Biochemist: The target is Prp, a ribosomal-processing cysteine protease from Lentilactobacillus parabuchneri, and the binder is a nanobody, numbered sequentially along its chain.

Target sequence: MIQIQVNRTRKTTTIRLWGHSGLASYGHDIVCSAISIMMAQLRDYLSCAEAKDDGSEVSIVAKNLDTGDERLIEAFIGTALQVEAQYPKNVKVVIVHDG

Starting nanobody: QVQLVESGGGLVQAGGSLRLSCAASGNIDGDWLVGWYRQTPGSQRELVATIFRLAGSSAGNTNYVDSVKGRFTISGDNAKNTVYLQMSSLKPEDTAVYYCNLRIFLYNTPDEENYWGQGTQVTVSS

In silico complex, binder last:
């Protein structure tokens, strides 16, 4: 199961991706490809983001979010939630934000 | 506590339209996702459409499964705590019980609240 955790504050968003699909199934292959492209889009298009990949976890930390960055993050979260809704055995999305 | 009430189902001829409503009672505090699902006897519930909204935002982000794109529209009315599914160009294969699901993403915890409505029958005759 792929795990996506989004931690949101007023000015910082952290997205952490870890875990792997088990043995290959058709749904797992499509899901891994979709999530990888979505992460790459954030990494490349956010205005102030640091990305790390330690082999077991991929993380993106976005700071000083402008309006365009917020739209990209909203699109990522909404798409991730839709993928989870369609493939609930393969993806789990957790959202935490400070009030 | 939140309770969901679906309405708007019924019998309609192929090519017709229906609007489903999912009304939430209580205060929704946090980011939320509403999904419409449908189910035929002997099958698992399948996703139809979603709307995701960040807390405080007036706009939602909508997504659709391919089989309903261009025919169904999901929208929200924050003043009424209600999400709608406008269904147009209905086909007999759209016949199902339709359920709404509400997920609320809570502050300062990875926990969420998850609510289902009772379901509303949609029957499309040929």
């Amino acid at each position: 199961m792929i795990q996506i955790q989004v931690n949101r504050t007023r000015k910082t968003t952290t997205i952490r991706l870890w875990g792997h699909s088990g043995l290959a199934s058709y749904g797992h292959d499509i899901v891994c490809s979709a999530i990888s492209i979505m992460m790459a889009q954030l990494r490349d298009y956010l205005s102030c983001a640091e990305a790390k990949d330690d082999g077991s976890e991929v993380s993106i930390v976005a700071k000083n979010l402008d309006t365009g960055d917020e739209r990209l993050i909203e699109a990522f979260i909404g798409t991730a939630l839709q993928v989870e809704a369609q493939y609930p055995k393969n993806v789990k999305v957790v959202i935490v934000h400070d009030g | 506590q939140v309770q969901l009430v679906e309405s708007g189902g019924g019998l309609v001829q192929a090519g017709g339209s229906l609007r489903l409503s999912c009304a939430a009672s209580g205060n929704i505090d946090g980011d939320w996702l509403v999904g419409w699902y449908r189910q035929t006897p002997g099958s698992q519930r399948e996703l139809v459409a979603t709307i995701f909204r960040l807390a405080g935002s007036s706009a939602g982000n909508t997504n659709y499964v391919d089989s309903v794109k261009g025919r169904f529209t999901i929208s929200g009315d924050n003043a009424k705590n209600t999400v709608y599914l406008q269904m147009s160009s209905l086909k007999p294969e759209d016949t199902a019980v339709y359920y709404c699901n509400l997920r609320i993403f809570l502050y300062n915890t990875p926990d969420e609240e998850n609510y289902w409505g009772q379901g509303t029958q949609v029957t499309v005759s040929s």

Where is the site?

Structural biologist: It covers the target's helical stretch from E74 to Q86, strand residues R8 and K92 to H97, and the tail, D98 and G99. The structures, and every verdict on whether a swap helps or hurts binding, come from computation rather than measurement.

Biochemist: Take the nanobody swaps R103G and P110R together, both in CDR3.

Structural biologist: The pair is predicted to be severely damaging. The binder's R103 forms a salt bridge with target E84, while P110 only grazes target V94 and V96. The variant has no reliable pose, and either swap could be responsible.

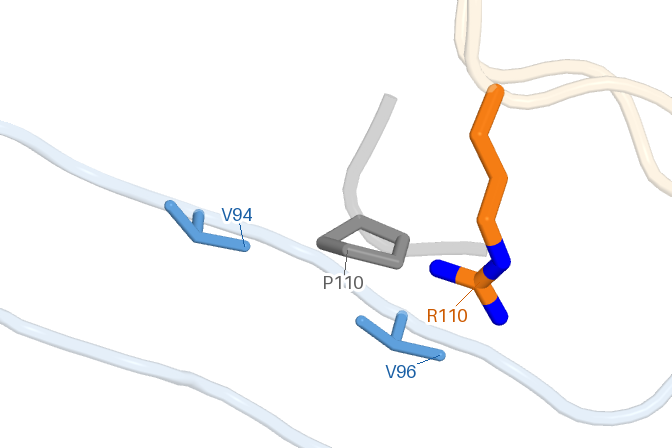
P110R near target V94 and V96, with the variant laid onto the earlier pose, the old side chain gray, the new one orange and target residues blue. In every panel, a dashed line is a polar contact in that particular model; the text follows the consensus of the predictions, so the two can differ.

Biochemist: What about F52L in CDR2 with Y107Q in CDR3?

Structural biologist: This is a far better predicted binder, and it becomes the running best. Leucine keeps phenylalanine's contacts with target I77 and L81 but leaves G78. Glutamine only brushes target H97 and G99, where tyrosine packs. The binder's A55 gains a backbone hydrogen bond to target R8. Smaller side chains may let the loops settle, but neither swap can take the credit alone.

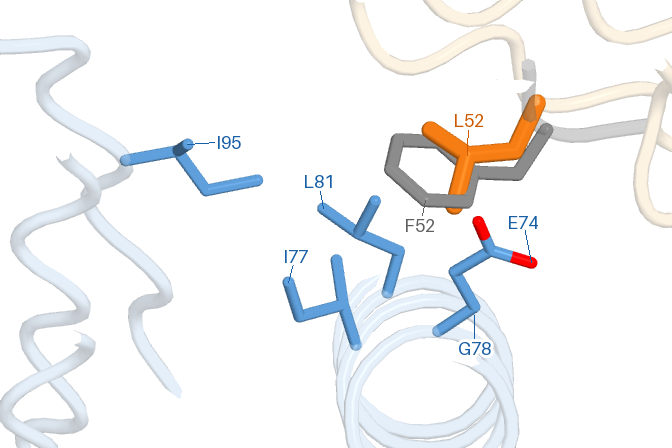
F52L beside target I77, G78 and L81.

Biochemist: Keeping both, what does L54Y do in CDR2?

Structural biologist: It is computed to be strongly unfavorable. Leucine lies against target R8 and E74, and with tyrosine no dependable pose emerges. The ring may fit that spot badly.

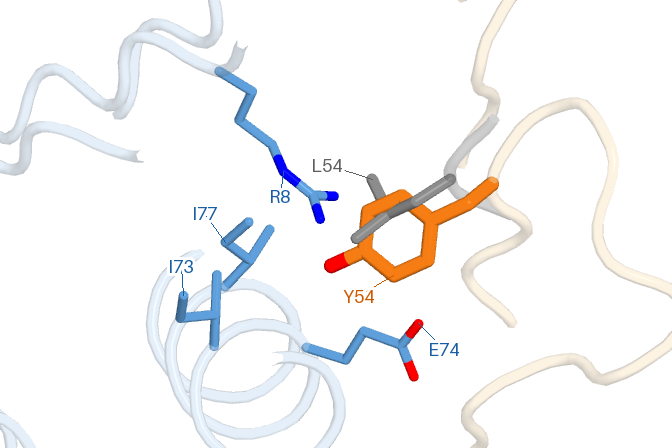
L54Y among target R8, I73, E74 and I77.

Biochemist: And L52P?

Structural biologist: That makes a much poorer predicted binder. Leucine rests on target I77 and L81, whereas proline scarcely reaches L81, and the binder's F105 loses L81 too. Proline probably leaves this hydrophobic patch underfilled and may distort the backbone.

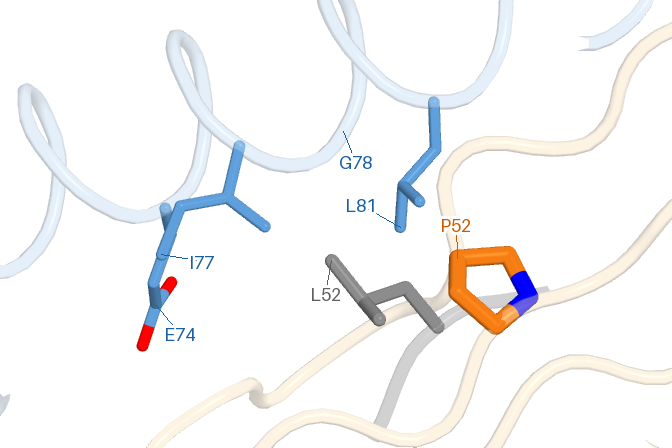
L52P facing target I77, G78 and L81.

Biochemist: How does Q107S fare?

Structural biologist: It is predicted to be tolerated, with no clear gain, so Q107 stays. Both side chains just skim target H97 and G99, suggesting little depends on them here.

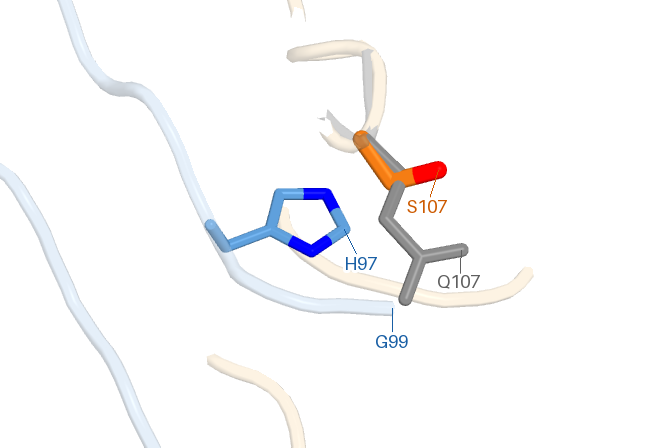
Q107S near target H97 and G99.

Biochemist: What happens with L54S?

Structural biologist: The swap is predicted to be very damaging. Leucine's packing on target R8 and E74 gives way to an uncertain pose. With both serine and tyrosine faring badly, excess bulk cannot be the whole explanation.

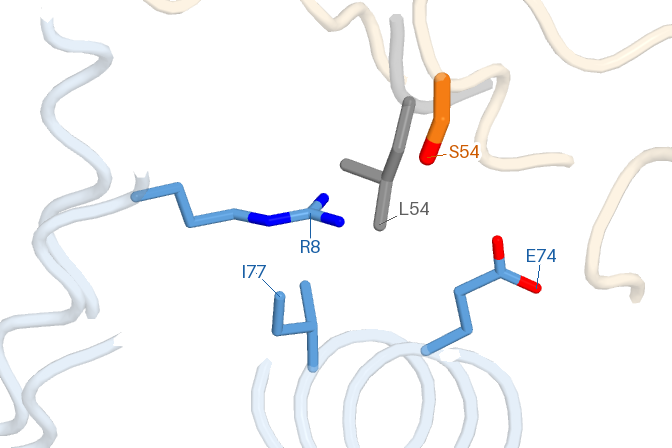
L54S beside target R8, E74 and I77.

Biochemist: And its CDR2 neighbor, with A55Y?

Structural biologist: That is computed to be neutral and is not kept. The backbone hydrogen bond to target R8 survives and the ring adds packing on H97, but the binder's N61 loses its hydrogen bond to the backbone of target E74. Gain and loss may cancel.

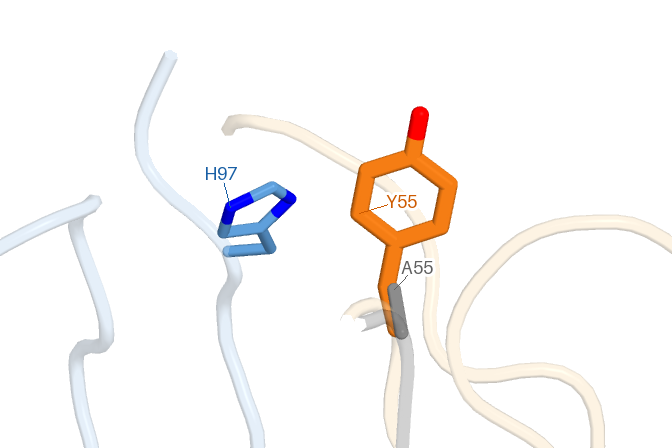
A55Y next to target H97.

Biochemist: Take L33R in CDR1 with Q107I.

Structural biologist: The variant is a poorer predicted binder. Arginine touches target L81 as leucine does, isoleucine makes firmer contact with G99 than glutamine, and the binder's N61 again loses its bond. A charge against hydrophobic L81 is a plausible cost, though the pairing leaves that unproven.

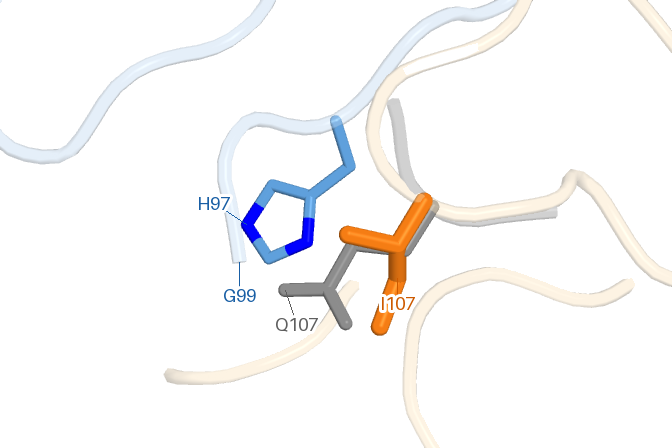
Q107I near target H97 and G99.

Biochemist: What about L54E?

Structural biologist: It is computed to be highly unfavorable. Leucine's contacts with target R8 and E74 are replaced by no trustworthy pose. Glutamate could in principle pair with R8, but it would also approach the like charge of E74 and give up a nonpolar surface.

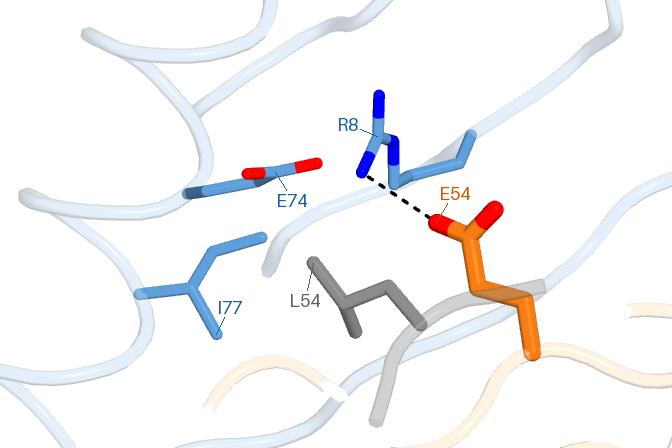
L54E among target R8, E74 and I77.

Biochemist: Suppose L52F restores the phenylalanine, together with A55G.

Structural biologist: Together they are predicted to be heavily damaging. The ring keeps target I77 and L81 and adds G78 and I95, yet glycine loses the bond to R8, and the binder's N61 lets go of E74. More packing need not help. The ring may displace CDR2, or glycine may loosen it.

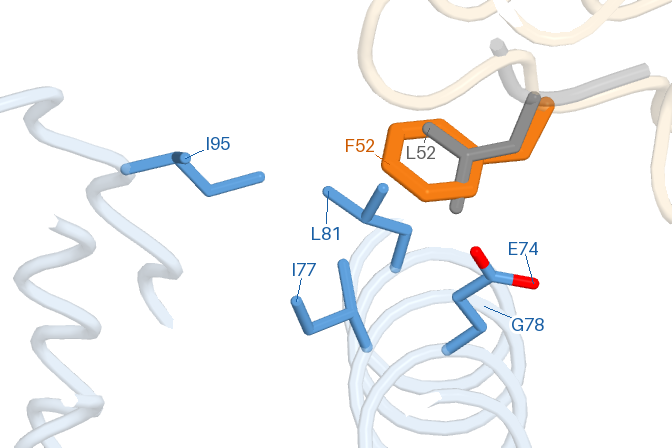
L52F against target I77, G78, L81 and I95.

Biochemist: And L54E combined with N108V in CDR3?

Structural biologist: That is a far poorer predicted binder. In the running best, N108 pairs backbone to backbone with target H97 and hydrogen-bonds to the backbone of G99. The variant has no credible pose, but L54E does that alone, so we learn little about valine.

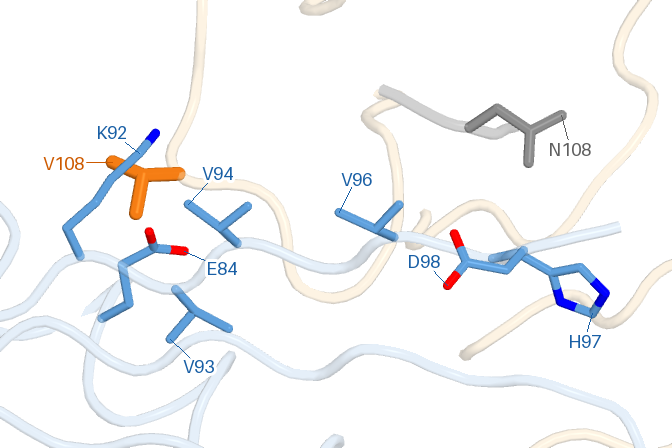
N108V near target V94, V96, H97 and D98, with the variant laid onto the earlier pose.

Biochemist: What does R103H do by itself?

Structural biologist: It is predicted to be seriously damaging. Arginine bridges to target E84, despite the like charge of K92 nearby, and histidine yields no convincing pose. Being shorter and mostly uncharged, it probably cannot sustain that salt bridge.

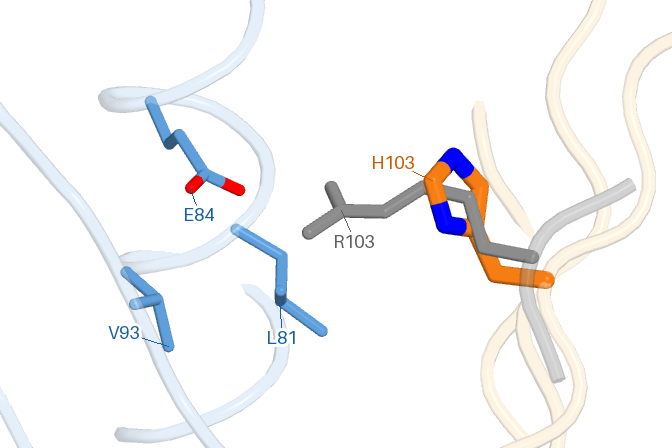
R103H near target L81, E84 and V93.

Biochemist: How about F105Y in CDR3?

Structural biologist: The swap is computed to be unfavorable. Phenylalanine touches target L81 and I95, while tyrosine holds only I95, and the binder's L54 slips off target E74. The added hydroxyl seems ill suited to this nonpolar patch.

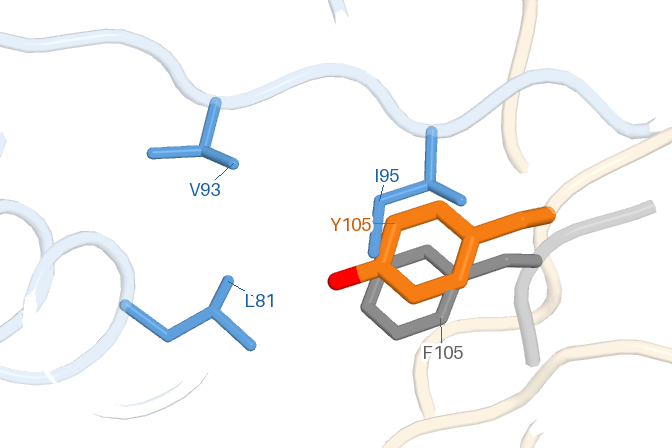
F105Y beside target L81, V93 and I95.

Biochemist: And L52F paired with Q107R?

Structural biologist: This gives a poorer predicted binder. Phenylalanine adds target G78 to leucine's contacts, and arginine, like glutamine, hardly touches the tail. The binder loses hydrogen bonds from A55 to target R8 and from S57 and N61 to target E74. Both variants restoring F52 lose ground, which points toward leucine, although neither isolates it.

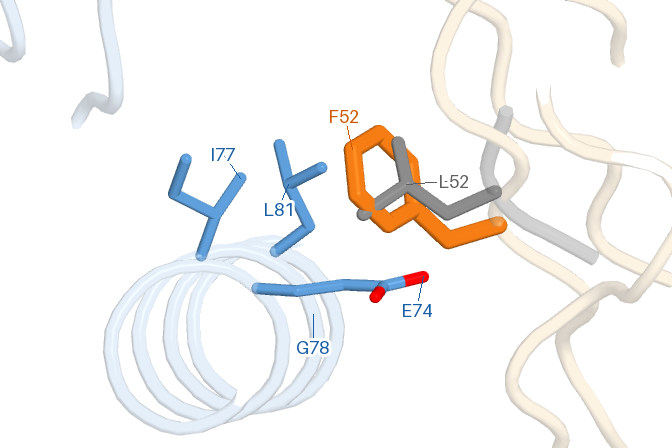
L52F beside target E74, I77, G78 and L81.

Biochemist: What comes of A55I?

Structural biologist: It is predicted to be advantageous and joins the running best. Isoleucine retains alanine's backbone bond to target R8 and adds packing on H97. Tyrosine reaches H97 too, so the difference may be that isoleucine does so without costing the binder's N61 its bond.

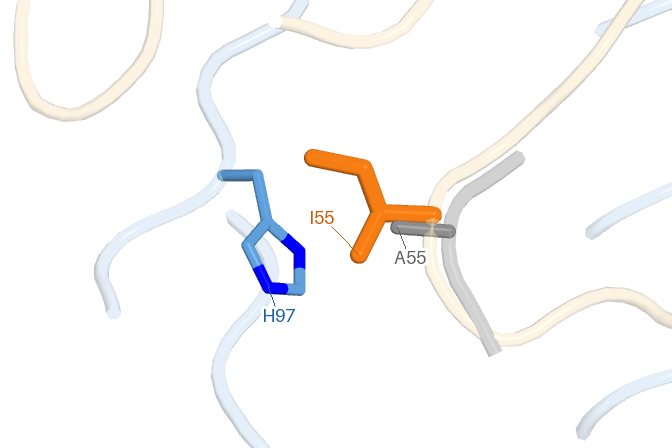
A55I next to target H97.

Biochemist: On that background, what about L54R?

Structural biologist: It is a much poorer predicted binder. Leucine sits against target R8 and E74, while arginine leaves the pose unresolved. With an aromatic, a small polar residue and both charges all faring badly, the spot appears to need leucine's compact, nonpolar shape.

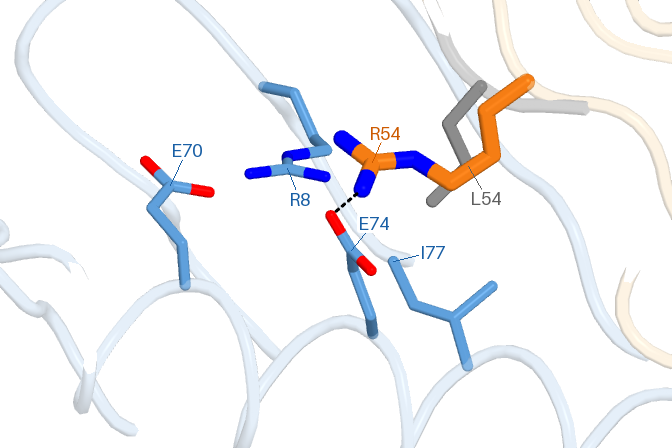
L54R among target R8, E70, E74 and I77.

Biochemist: And D31E in CDR1?

Structural biologist: That is computed to be favorable and is carried forward. Glutamate preserves aspartate's salt bridge with target R8 and adds packing on R8 and H97, probably thanks to its extra methylene. The binder's T50 gains a hydrogen bond to target Q82, and F105 a backbone one to H97. Its I55 shifts from target H97 to G99, and N108 loses its bond to G99.

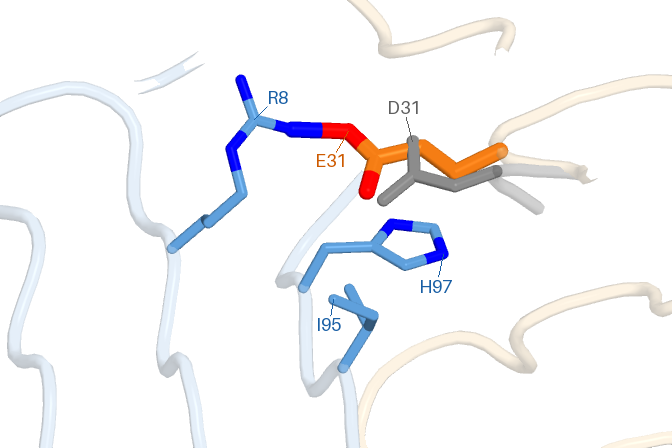
D31E beside target R8, I95 and H97.

Biochemist: What does R103I do?

Structural biologist: It is predicted to be deeply damaging. Isoleucine cannot form arginine's salt bridge with target E84, and no reliable pose remains. As with histidine, losing the bridge seems to outweigh any relief from repulsion by target K92.

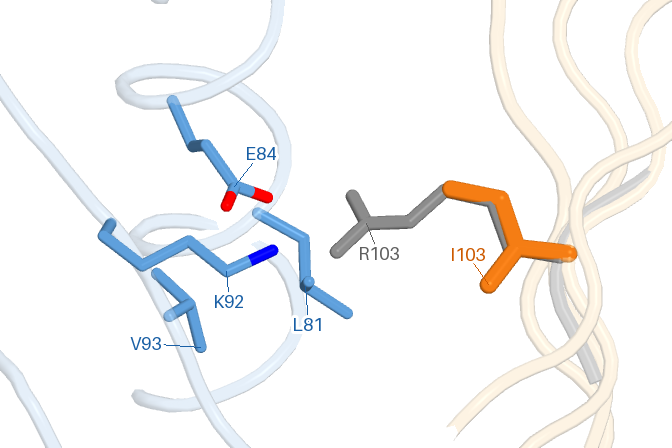
R103I near target L81, E84, K92 and V93, with the variant laid onto the earlier pose.

Biochemist: And Q107E?

Structural biologist: The swap is predicted to be tolerated, without a gain, so glutamine stays. By now Q107 packs against target H97, D98 and G99 and hydrogen-bonds to the D98 backbone. Glutamate keeps the packing but drops the bond, which therefore looks dispensable.

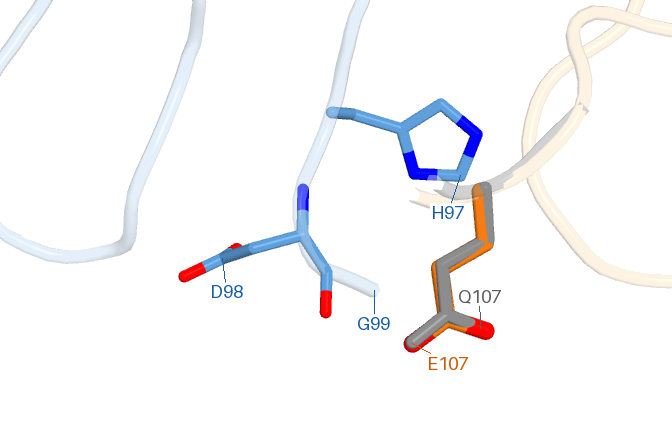
Q107E beside target H97, D98 and G99.

Biochemist: Which design comes out best overall?

Structural biologist: The one carrying D31E, F52L, A55I and Y107Q. It is a far better predicted binder than the start, and its interface is modelled with confidence.

Final sequence: QVQLVESGGGLVQAGGSLRLSCAASGNIDGEWLVGWYRQTPGSQRELVATILRLIGSSAGNTNYVDSVKGRFTISGDNAKNTVYLQMSSLKPEDTAVYYCNLRIFLQNTPDEENYWGQGTQVTVSS

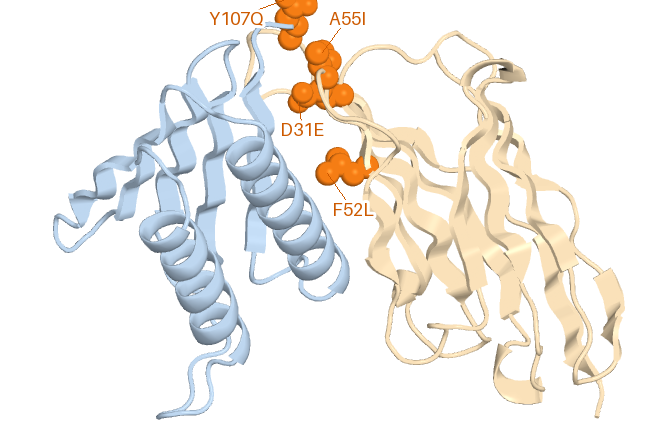
The final complex, with the target pale blue, the binder pale orange and the side chains that differ from the start as orange spheres.

Biochemist: So what does this target want from a binder?

Structural biologist: The predictions favor a nonpolar center flanked by salt bridges. On the binder, that means L54 against target R8, E74 and I77, F105 on L81 and I95, and probably leucines at 52 and 33 over L81. Arginine at 103 pairs with target E84, and glutamate suits position 31 better than aspartate for meeting R8. Isoleucine at 55 adds packing, while backbone hydrogen bonds from binder positions 55, 105 and 108 hold target R8 and H97. Position 107 accepts glutamine, serine or glutamate. The predictions argue against replacing L54 or R103, putting proline at 52 or adding a hydroxyl at 105, and, less certainly, against phenylalanine at 52.